# Shaping a nanobody against a bacterial HEPN domain-containing protein

The starting design is a nanobody with no reliably predicted position on its target, a bacterial HEPN domain-containing protein.

Target sequence: MPAFHEHIAKAQSIERALMNLDDQNADLWDWIAVVAFYAALHWVDAFLATLGRHPLNHRSRGQLVAILPIYGDYVELYVLSRQARYDAGHLERDEAMRARDFLLPQIRQWVQRQISGVP

Starting nanobody: DVQLVESGGGLVQPGGSLRLSCAASGDGSRPYRMGWYRQAPGKQRELVATISRSGFTSYADSVKGRFTISRDNAKNTVYLQMNSLRPEDTAVYYCNAAAVNRGMDYREYWGQGTLVTVSS

Predicted starting complex, target first:
């Protein structure tokens, strides 16, 4: 279980960093969404590690997540992160807050329920 | 692939109302976002409204307060209620769906369009 615990520690570290991003600063809204996605990615990878799966790219992870109840939230968060990185415009504050305050917690809480008995 | 079928367009007087529907069908993941765009003759296609799978909506400034987008996830159908219609709302209205495929590649799907004409 080293990968499982490593993913948990990484997810928690990223969430701590996320809480330090000033959400009143419009220049950081894109970064809030990107960081929120990577926290969720590590929560998902922690869960997948309990199943012996260790996806190395977005394609293989997406295929594994597609059968999970969090798939819709995961895809929306993934696309917000891509939008933040690739679109010429910027995310609005509400989109960044949705990523951080709704989509990420939905994924984290679901994963936490699945892994609550793992030593 | 996703196929989109629009309905509900037509001719209406200024101040009137129309309700557009768009049903999604076909293979693939359910779209994470659906919406409506419109294109008037000689103009670029513009966003009208979007709705996410969880119900988050966004509207163009020109339609806020007059148009309402809604979604029935069980039917995989999106609706656009258009009230207080104006001649400048005259356009072909296109349903749009955004999804990712099994490879997490972004895909966008478009309907054939339905004409809305607002005229005296």
């Amino acid at each position: 279980m080293p990968a499982f615990h490593e993913h948990i520690a990484k997810a928690q570290s990223i969430e701590r960093a996320l809480m330090n991003l000033d959400d009143q600063n419009a220049d950081l809204w894109d970064w809030i969404a990107v960081v929120a996605f990577y926290a969720a990615l590590h929560w998902v990878d922690a869960f997948l590690a309990t199943l012996g799966r260790h996806p190395l790219n977005h394609r293989s992870r997406g295929q594994l997540v597609a059968i999970l109840p969090i798939y819709g939230d995961y895809v929306e968060l993934y696309v917000l992160s891509r939008q933040a990185r690739y679109d010429a415009g910027h995310l609005e504050r509400d989109e960044a807050m949705r990523a951080r305050d709704f989509l990420l917690p939905q994924i984290r809480q679901w994963v936490q329920r699945q892994i609550s008995g793992v030593p | 692939d996703v196929q989109l079928v629009e309905s509900g367009g037509g001719l209406v007087q200024p101040g009137g109302s129309l309700r557009l529907s768009c049903a999604a069908s076909g293979d693939g993941s359910r779209p994470y976002r659906m919406g409506w765009y419109r294109q008037a003759p000689g103009k670029q296609r513009e966003l009208v409204a979007t709705i996410s799978r969880s119900g988050f909506t966004s509207y163009a400034d020109s339609v806020k307060g007059r148009f309402t987008i809604s979604r029935d996830n069980a039917k995989n159908t999106v609706y656009l209620q258009m009230n207080s219609l104006r001649p400048e709302d005259t356009a072909v209205y296109y349903c749009n769906a955004a999804a990712v495929n099994r490879g997490m590649d972004y895909r966008e799907y478009w309907g054939q369009g339905t004409l809305v004409t607002v005229s005296s």

Structures and outcomes alike are computed: each verdict rests on a predicted interface, not on an assay. Each round makes replacements in the template, the best design so far. Numbering is sequential along each chain and follows no antibody scheme. Residues belong to the binder unless marked as the target's.

## Round 1: Y32->F/S54->H/M104->N

This variant is predicted to bind less tightly than the starting design. It removes a hydroxyl from CDR1, adds an imidazole ring to CDR2 and exchanges a flexible hydrophobic side chain in CDR3 for a short amide. Neither design is placed reliably, so contacts cannot explain the decline.

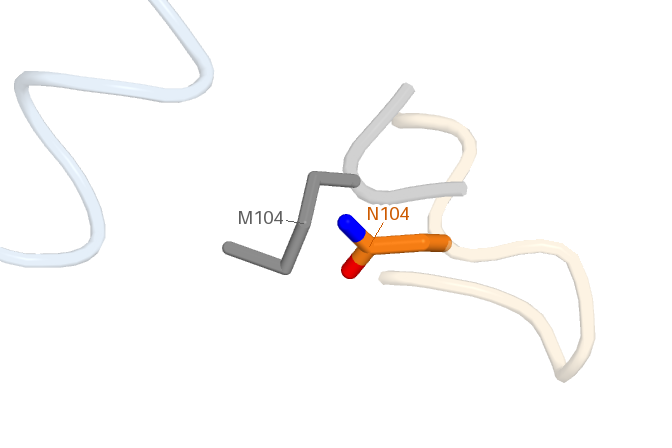
M104->N, with the old binder laid onto the new pose and no target residue near enough to draw; close-ups show old side chains in gray, new ones in orange and target residues in blue. Throughout, dashed lines are the polar contacts of just the one model drawn; some don't hold up in repeat predictions, and the text doesn't count them.

## Round 2: M104->Q

Set against the template, the M104->Q variant binds more weakly in the prediction. Its placement remains uncertain. Glutamine is about as long as methionine but polar, which suggests that hydrophobic character matters at this CDR3 position.

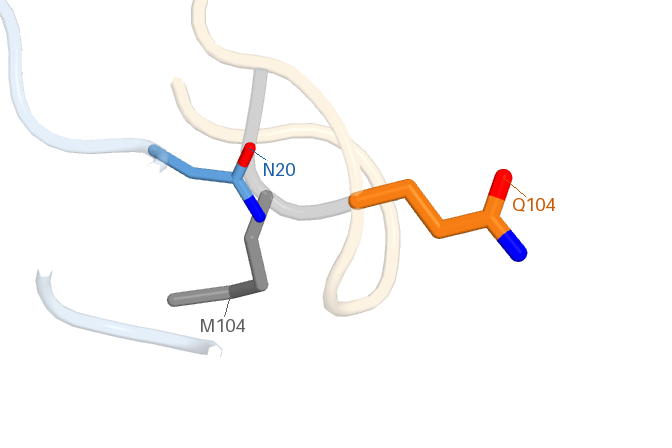
M104->Q, with the old binder laid onto the new pose, beside target N20.

## Round 3: R30->I/R102->V/M104->F

The binder bearing these replacements is expected to hold the target less well than the template. CDR1 and CDR3 each lose a positive charge, and a rigid ring takes the place of methionine. With no dependable pose, the cause stays open, and the starting design remains the template.

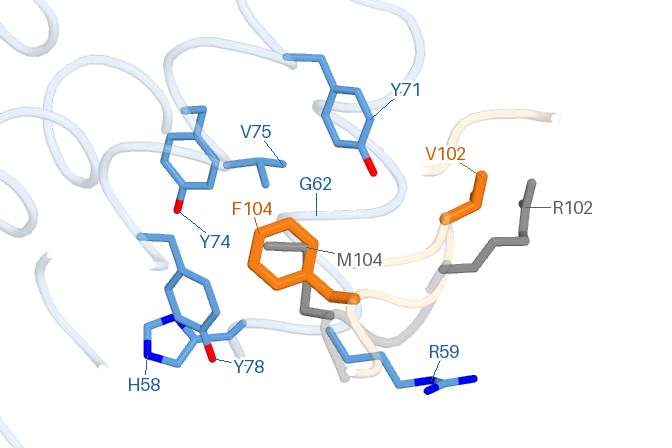
M104->F and R102->V, with target H58, R59, G62, Y71, Y74, V75 and Y78.

## Round 4: F56->K

For predicted binding, F56->K in CDR2 is beneficial. The nanobody now takes a defined position, with K56 grazing target H90, E92 and E95. A positive charge plausibly suits these glutamates, although such light contact explains little by itself. The variant becomes the template.

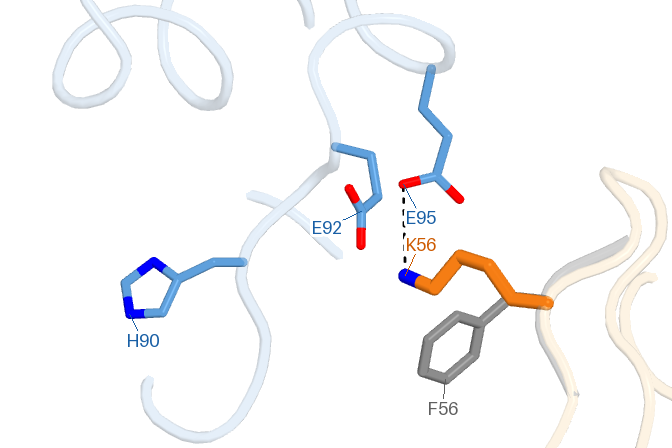
F56->K, with the old binder laid onto the new pose, near target H90, E92 and E95.

## Round 5: R33->Q/G103->D

With R33->Q/G103->D, the modelled complex seems more tightly bound. Position 33 in CDR1 has no consistent contact before or after. In CDR3, G103 only brushes target R59 and Q63, whereas D103 lies against that arginine, forms a salt bridge with it and hydrogen-bonds to the glutamine.

Meanwhile, D105 gives up its salt bridge to target R59, and R102 loses a backbone hydrogen bond to target Q63. D103 may be the better-placed partner for the arginine, but its effect is not isolated. Both replacements are carried forward.

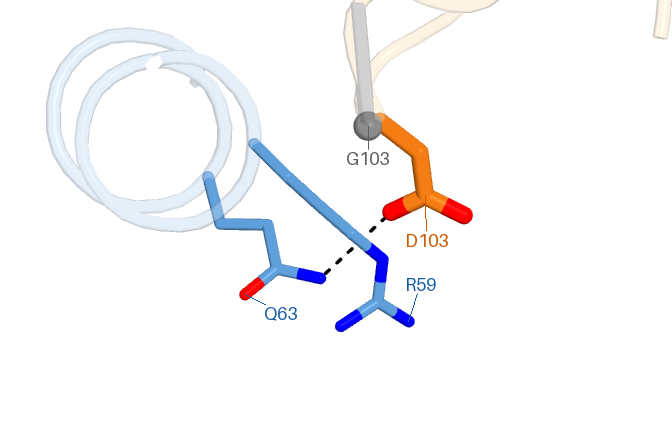
G103->D, with target R59 and Q63.

## Round 6: R30->A/Y32->R/S54->K

This variant is predicted to bind far less tightly than the template. In the template's CDR1, R30 forms salt bridges with target D73 and E76 and a hydrogen bond to the backbone of target G72, while Y32 rests on target V79. In CDR2, S54 hydrogen-bonds to target E95. Replacing all three leaves no reliable pose, perhaps because polar and hydrophobic supports disappear together.

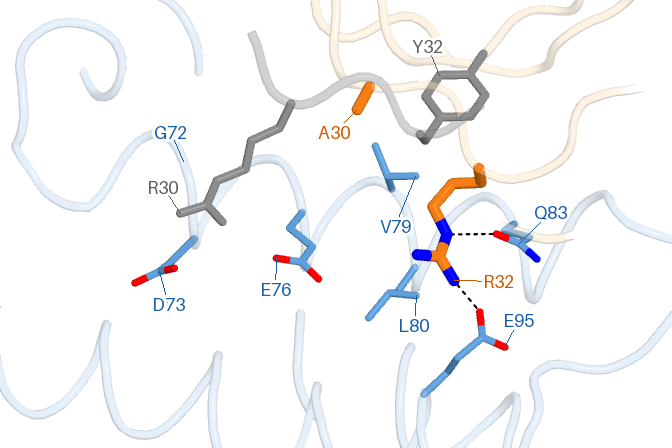
Y32->R and R30->A, with target residues including G72, D73, E76 and V79.

## Round 7: R30->L/Y32->S/R53->L

Compared with the template, this variant is a weaker binder in the model. L30 in CDR1 and L53 in CDR2 both lie against target E76, but neither can pair with its charge as R30 does. The small S32 meets target Q83 in place of V79.

The pose shifts: V100 moves from target V75 to Y78, M104 gains contacts with target R59 and Y78, and R102 leaves target A66. The new contacts apparently fail to repay the losses, and the template stands.

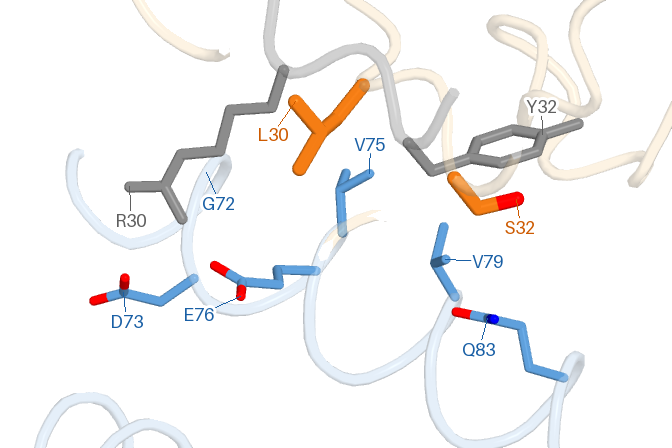
R30->L and Y32->S, with target G72, D73, V75, E76, V79 and Q83.

## Round 8: Y32->W/S52->A/K56->F

The binder bearing these replacements is predicted to hold the target far better than the template. In CDR1, W32 keeps the tyrosine's contact with target V79 and extends over target Y71, G72 and V75. In CDR2, A52 settles against target E76, where serine has no consistent partner. F56 lies along target D94, E95 and R98, whereas K56 only skims target E92.

The pose shifts, so that Q33 hydrogen-bonds to target Q83, T50 hydrogen-bonds to target E95, and framework L47 meets target E92. R30 loses its salt bridges. Broader packing probably outweighs that loss, though no single replacement can take the credit. The return of phenylalanine, removed in round 4, suggests that its value depends on its neighbours and the pose. All three replacements enter the template.

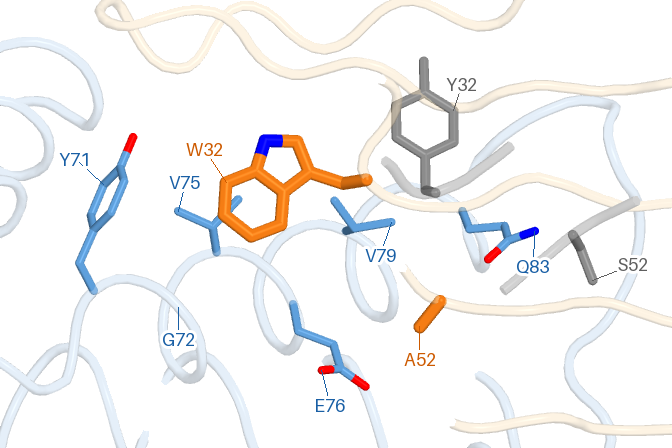
Y32->W and S52->A, with target Y71, G72, V75, E76, V79 and Q83.

## Round 9: T50->P

For computed binding, T50->P in CDR2 is very harmful. Proline touches target E95 but lacks the hydroxyl with which threonine can hydrogen-bond to it. Although S58 gains packing against target D94, W32 leaves target V79 and S54 loses its hydrogen bonds to target E76 and R98. Such scattered losses suggest that proline distorts the supporting backbone. T50 stays.

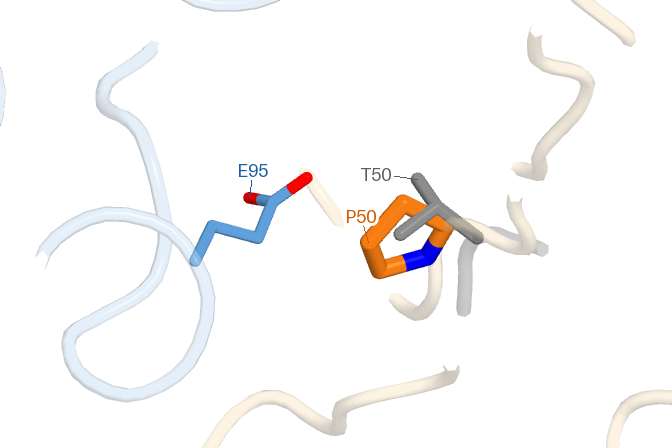
T50->P, with target E95.

## Round 10: R102->M

With R102->M, the predicted complex seems about as tightly bound as before. R102 in CDR3 only skirts target R59, Q63, A66 and Y71, and methionine retains a faint contact with target Q63. The charge appears to matter little at this peripheral position. The template keeps R102.

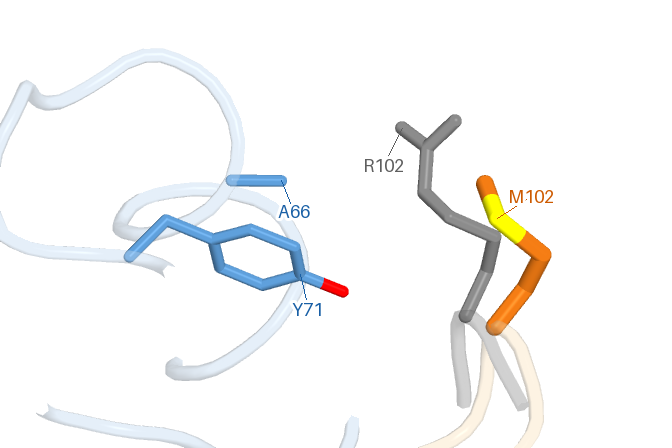
R102->M, with target A66 and Y71.

## Round 11: Y106->A

The Y106->A variant is predicted to bind far less tightly than the template. Y106 in CDR3 lies against target V79, R82 and Y86, and trimming it to a methyl group leaves the nanobody without a dependable position. The ring probably acts as an anchor, its broad face suiting the valine, the arginine's long side chain and the other tyrosine. Y106 is retained.

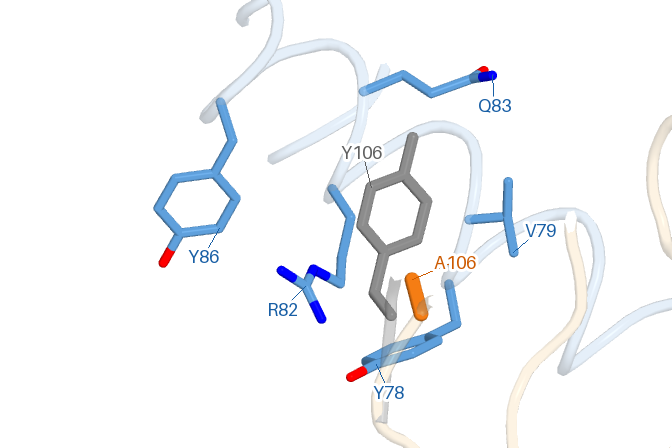
Y106->A, with target Y78, V79, R82, Q83 and Y86.

## Round 12: D103->E/Y106->W/E108->S

Against the template, this CDR3 variant shows far weaker modelled binding. It lengthens the acid paired with target R59, enlarges the ring at 106 and shortens E108, which rests against target Y86. No reliable pose remains. The loop may need closely matched side-chain sizes, but the three effects cannot be separated, and none of the replacements is kept.

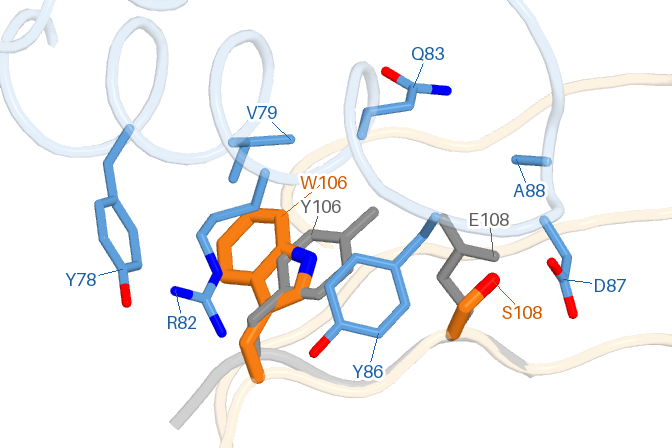
Y106->W and E108->S, with the variant laid onto the earlier pose, near target residues including V79, R82, Y86 and A88.

## Round 13: S54->N

The binder bearing S54->N is expected to hold the target far less well than the template. S54 in CDR2 hydrogen-bonds to target E76 and R98, while asparagine hardly engages either. S58 also loses its hydrogen bond to target D94, although K64 gains a salt bridge there. A compact hydroxyl, able to donate and accept, seems to fit between the acid and the base better than a larger amide. S54 stays.

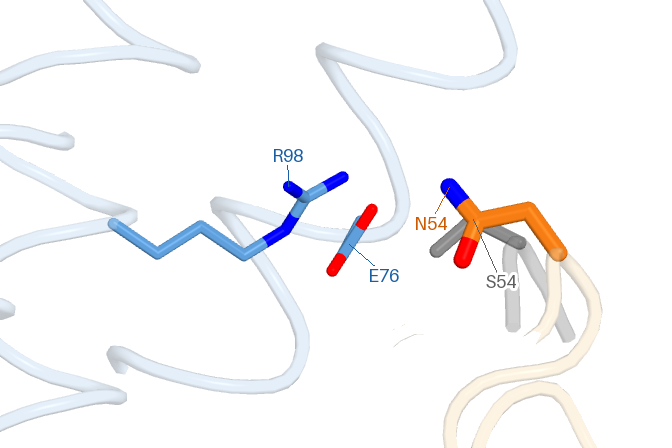
S54->N, with target E76 and R98.

## Round 14: G28->I/P31->I/F56->W

For predicted binding, this combination is beneficial. Positions 28 and 31 in CDR1 make no lasting target contact before or after. In CDR2, W56 covers target D94, E95 and R98 as phenylalanine does, while T50 loses its hydrogen bond to target E95. The larger ring may cover these side chains more fully, or the isoleucines may reshape CDR1; the contacts do not settle which. All three replacements are carried forward.

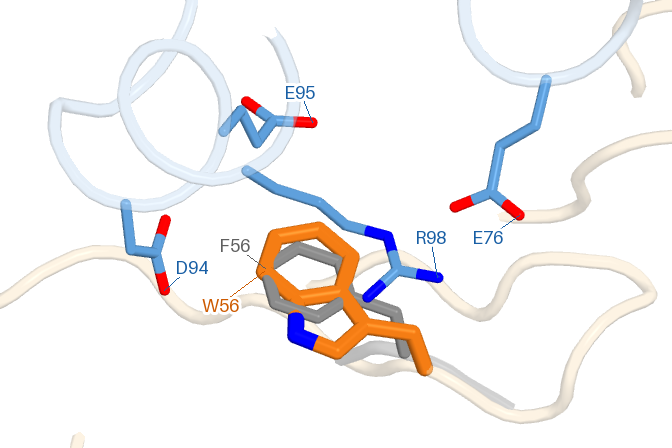
F56->W, with target E76, D94, E95 and R98.

## Round 15: A52->D/T57->V/V100->L

With these replacements, the modelled complex seems far more loosely bound. In CDR2, D52 gains a salt bridge to target R98 but brings its negative charge against target E76, and S54 loses its hydrogen bond to that glutamate. Position 57 still just reaches target D94.

In CDR3, L100 contacts target Y78 and V79 instead of V75 and Y78. M104 leaves target Y74, while framework Y37 gains a hydrogen bond to target Q83. Charge repulsion and extra bulk are both plausible causes of the decline. The template is unchanged.

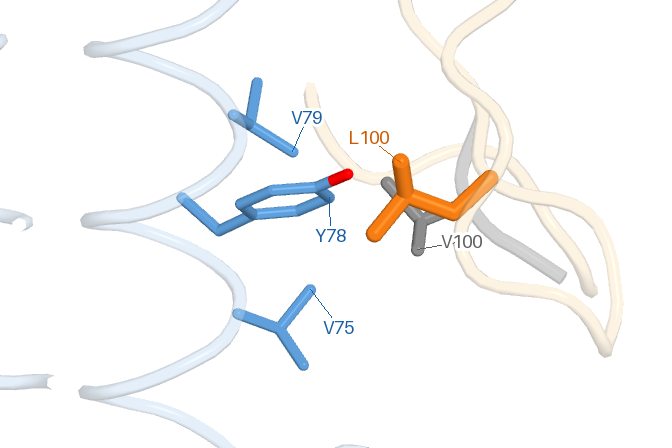
V100->L, with target V75, Y78 and V79.

## Round 16: S58->A

The S58->A variant is predicted to bind about as tightly as the template. Alanine preserves this CDR2 position's packing against target E95 but gives up the hydrogen bond to target D94. K64 gains a salt bridge to that aspartate, which may compensate. The template keeps S58.

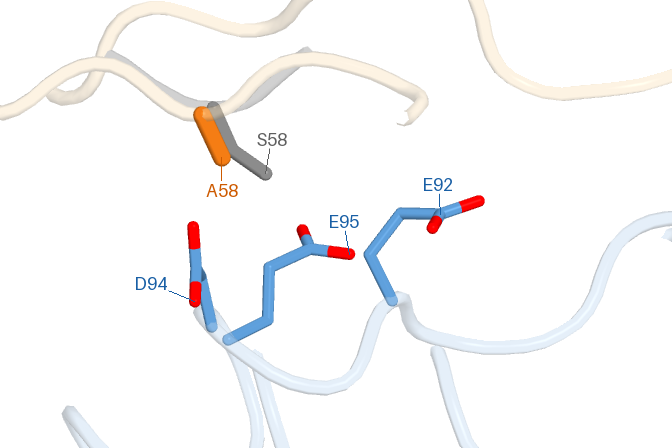
S58->A, with target E92, D94 and E95.

## Round 17: S58->K/Y59->W/V100->N

Beside the template, this variant is computed to bind far more weakly. In CDR2, K58 trades the hydrogen bond to target D94 for a salt bridge with target E95, and W59 loses the tyrosine's faint contacts. In CDR3, N100 still meets target V75 and Y78, but setting a polar amide on that hydrophobic surface probably carries a desolvation cost.

R102 gains contact with target A66, yet A52 leaves target E76, and Y37's packing and E108's hydrogen bond at target A88 are lost. The blame cannot be apportioned, and the variant is set aside.

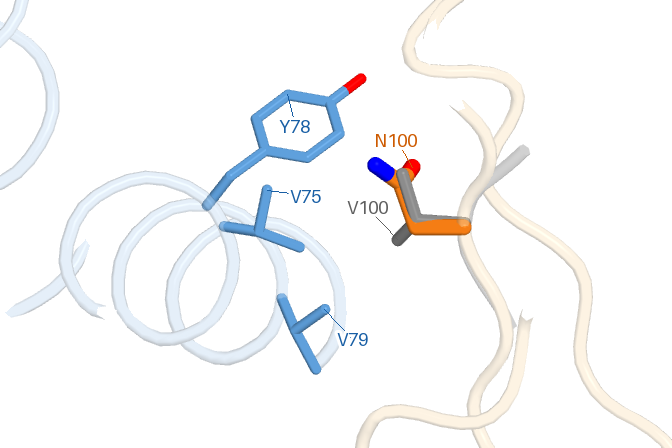
V100->N, with target V75, Y78 and V79.

## Round 18: T50->V/S54->Q/V100->A

The binder bearing these replacements is predicted to hold the target far less well than the template. In CDR2, V50 is as marginal to target E95 as threonine is, and Q54 hydrogen-bonds to target D73 and E76 instead of E76 and R98. In CDR3, A100 keeps target Y78 but no longer reaches target V75. A52 and S58 lose contacts too. The longer glutamine may displace CDR2 while alanine underfills the hydrophobic patch.

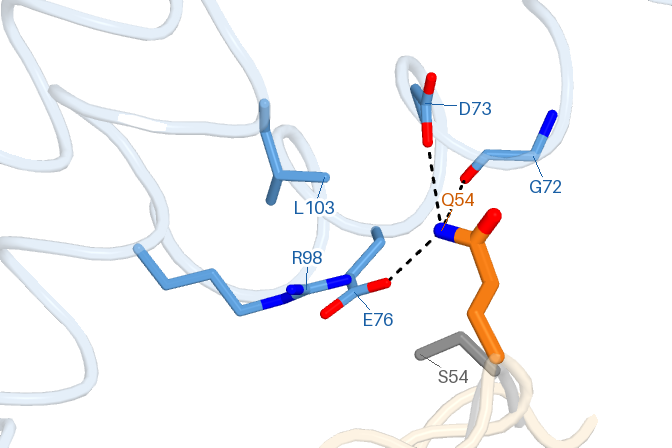
S54->Q, with target G72, D73, E76, R98 and L103.

## The resulting design

The best design comes from round 14 and differs from the start by G28->I/P31->I/Y32->W/R33->Q/S52->A/F56->W/G103->D. Its interface is confidently modelled, and its predicted binding is far better than that of the starting nanobody.

Final sequence: DVQLVESGGGLVQPGGSLRLSCAASGDISRIWQMGWYRQAPGKQRELVATIARSGWTSYADSVKGRFTISRDNAKNTVYLQMNSLRPEDTAVYYCNAAAVNRDMDYREYWGQGTLVTVSS

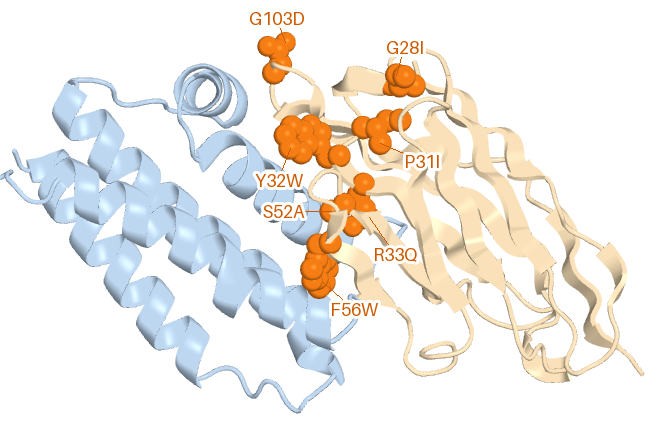
The whole final complex, with the target in pale blue, the binder in pale orange and side chains that differ from the start as orange spheres.

## What this target wants from a binder

The predictions favor hydrophobic and aromatic cover for the target's helical face. W32 spans target Y71, G72 and V75, and the compact V100 fits target V75 and Y78. The flexible M104 lies among target H58, G62, Y74 and Y78, while Y106 covers target V79, R82, Q83 and Y86. Single replacements support M104 and especially Y106; the evidence for W32 and V100 comes from combinations.

At the target's charged patch, they favor small CDR2 residues beside a large ring: alanine at 52 against target E76, serine at 54 bridging target E76 and R98, and tryptophan at 56 over target D94, E95 and R98. Elsewhere, Q33 hydrogen-bonds to target Q83, D103 sits against target R59, and E108 hydrogen-bonds to the backbone of target A88. Alanine at 58 and methionine at 102 are each tolerated.

The predictions disfavor proline at 50, amides at 54 or 104, and loss of the ring at 106. Less certainly, they disfavor an acid at 52 and a larger, smaller or polar substitute for V100. A new salt bridge is no assurance of better predicted binding when the surrounding packing and hydrogen bonds give way.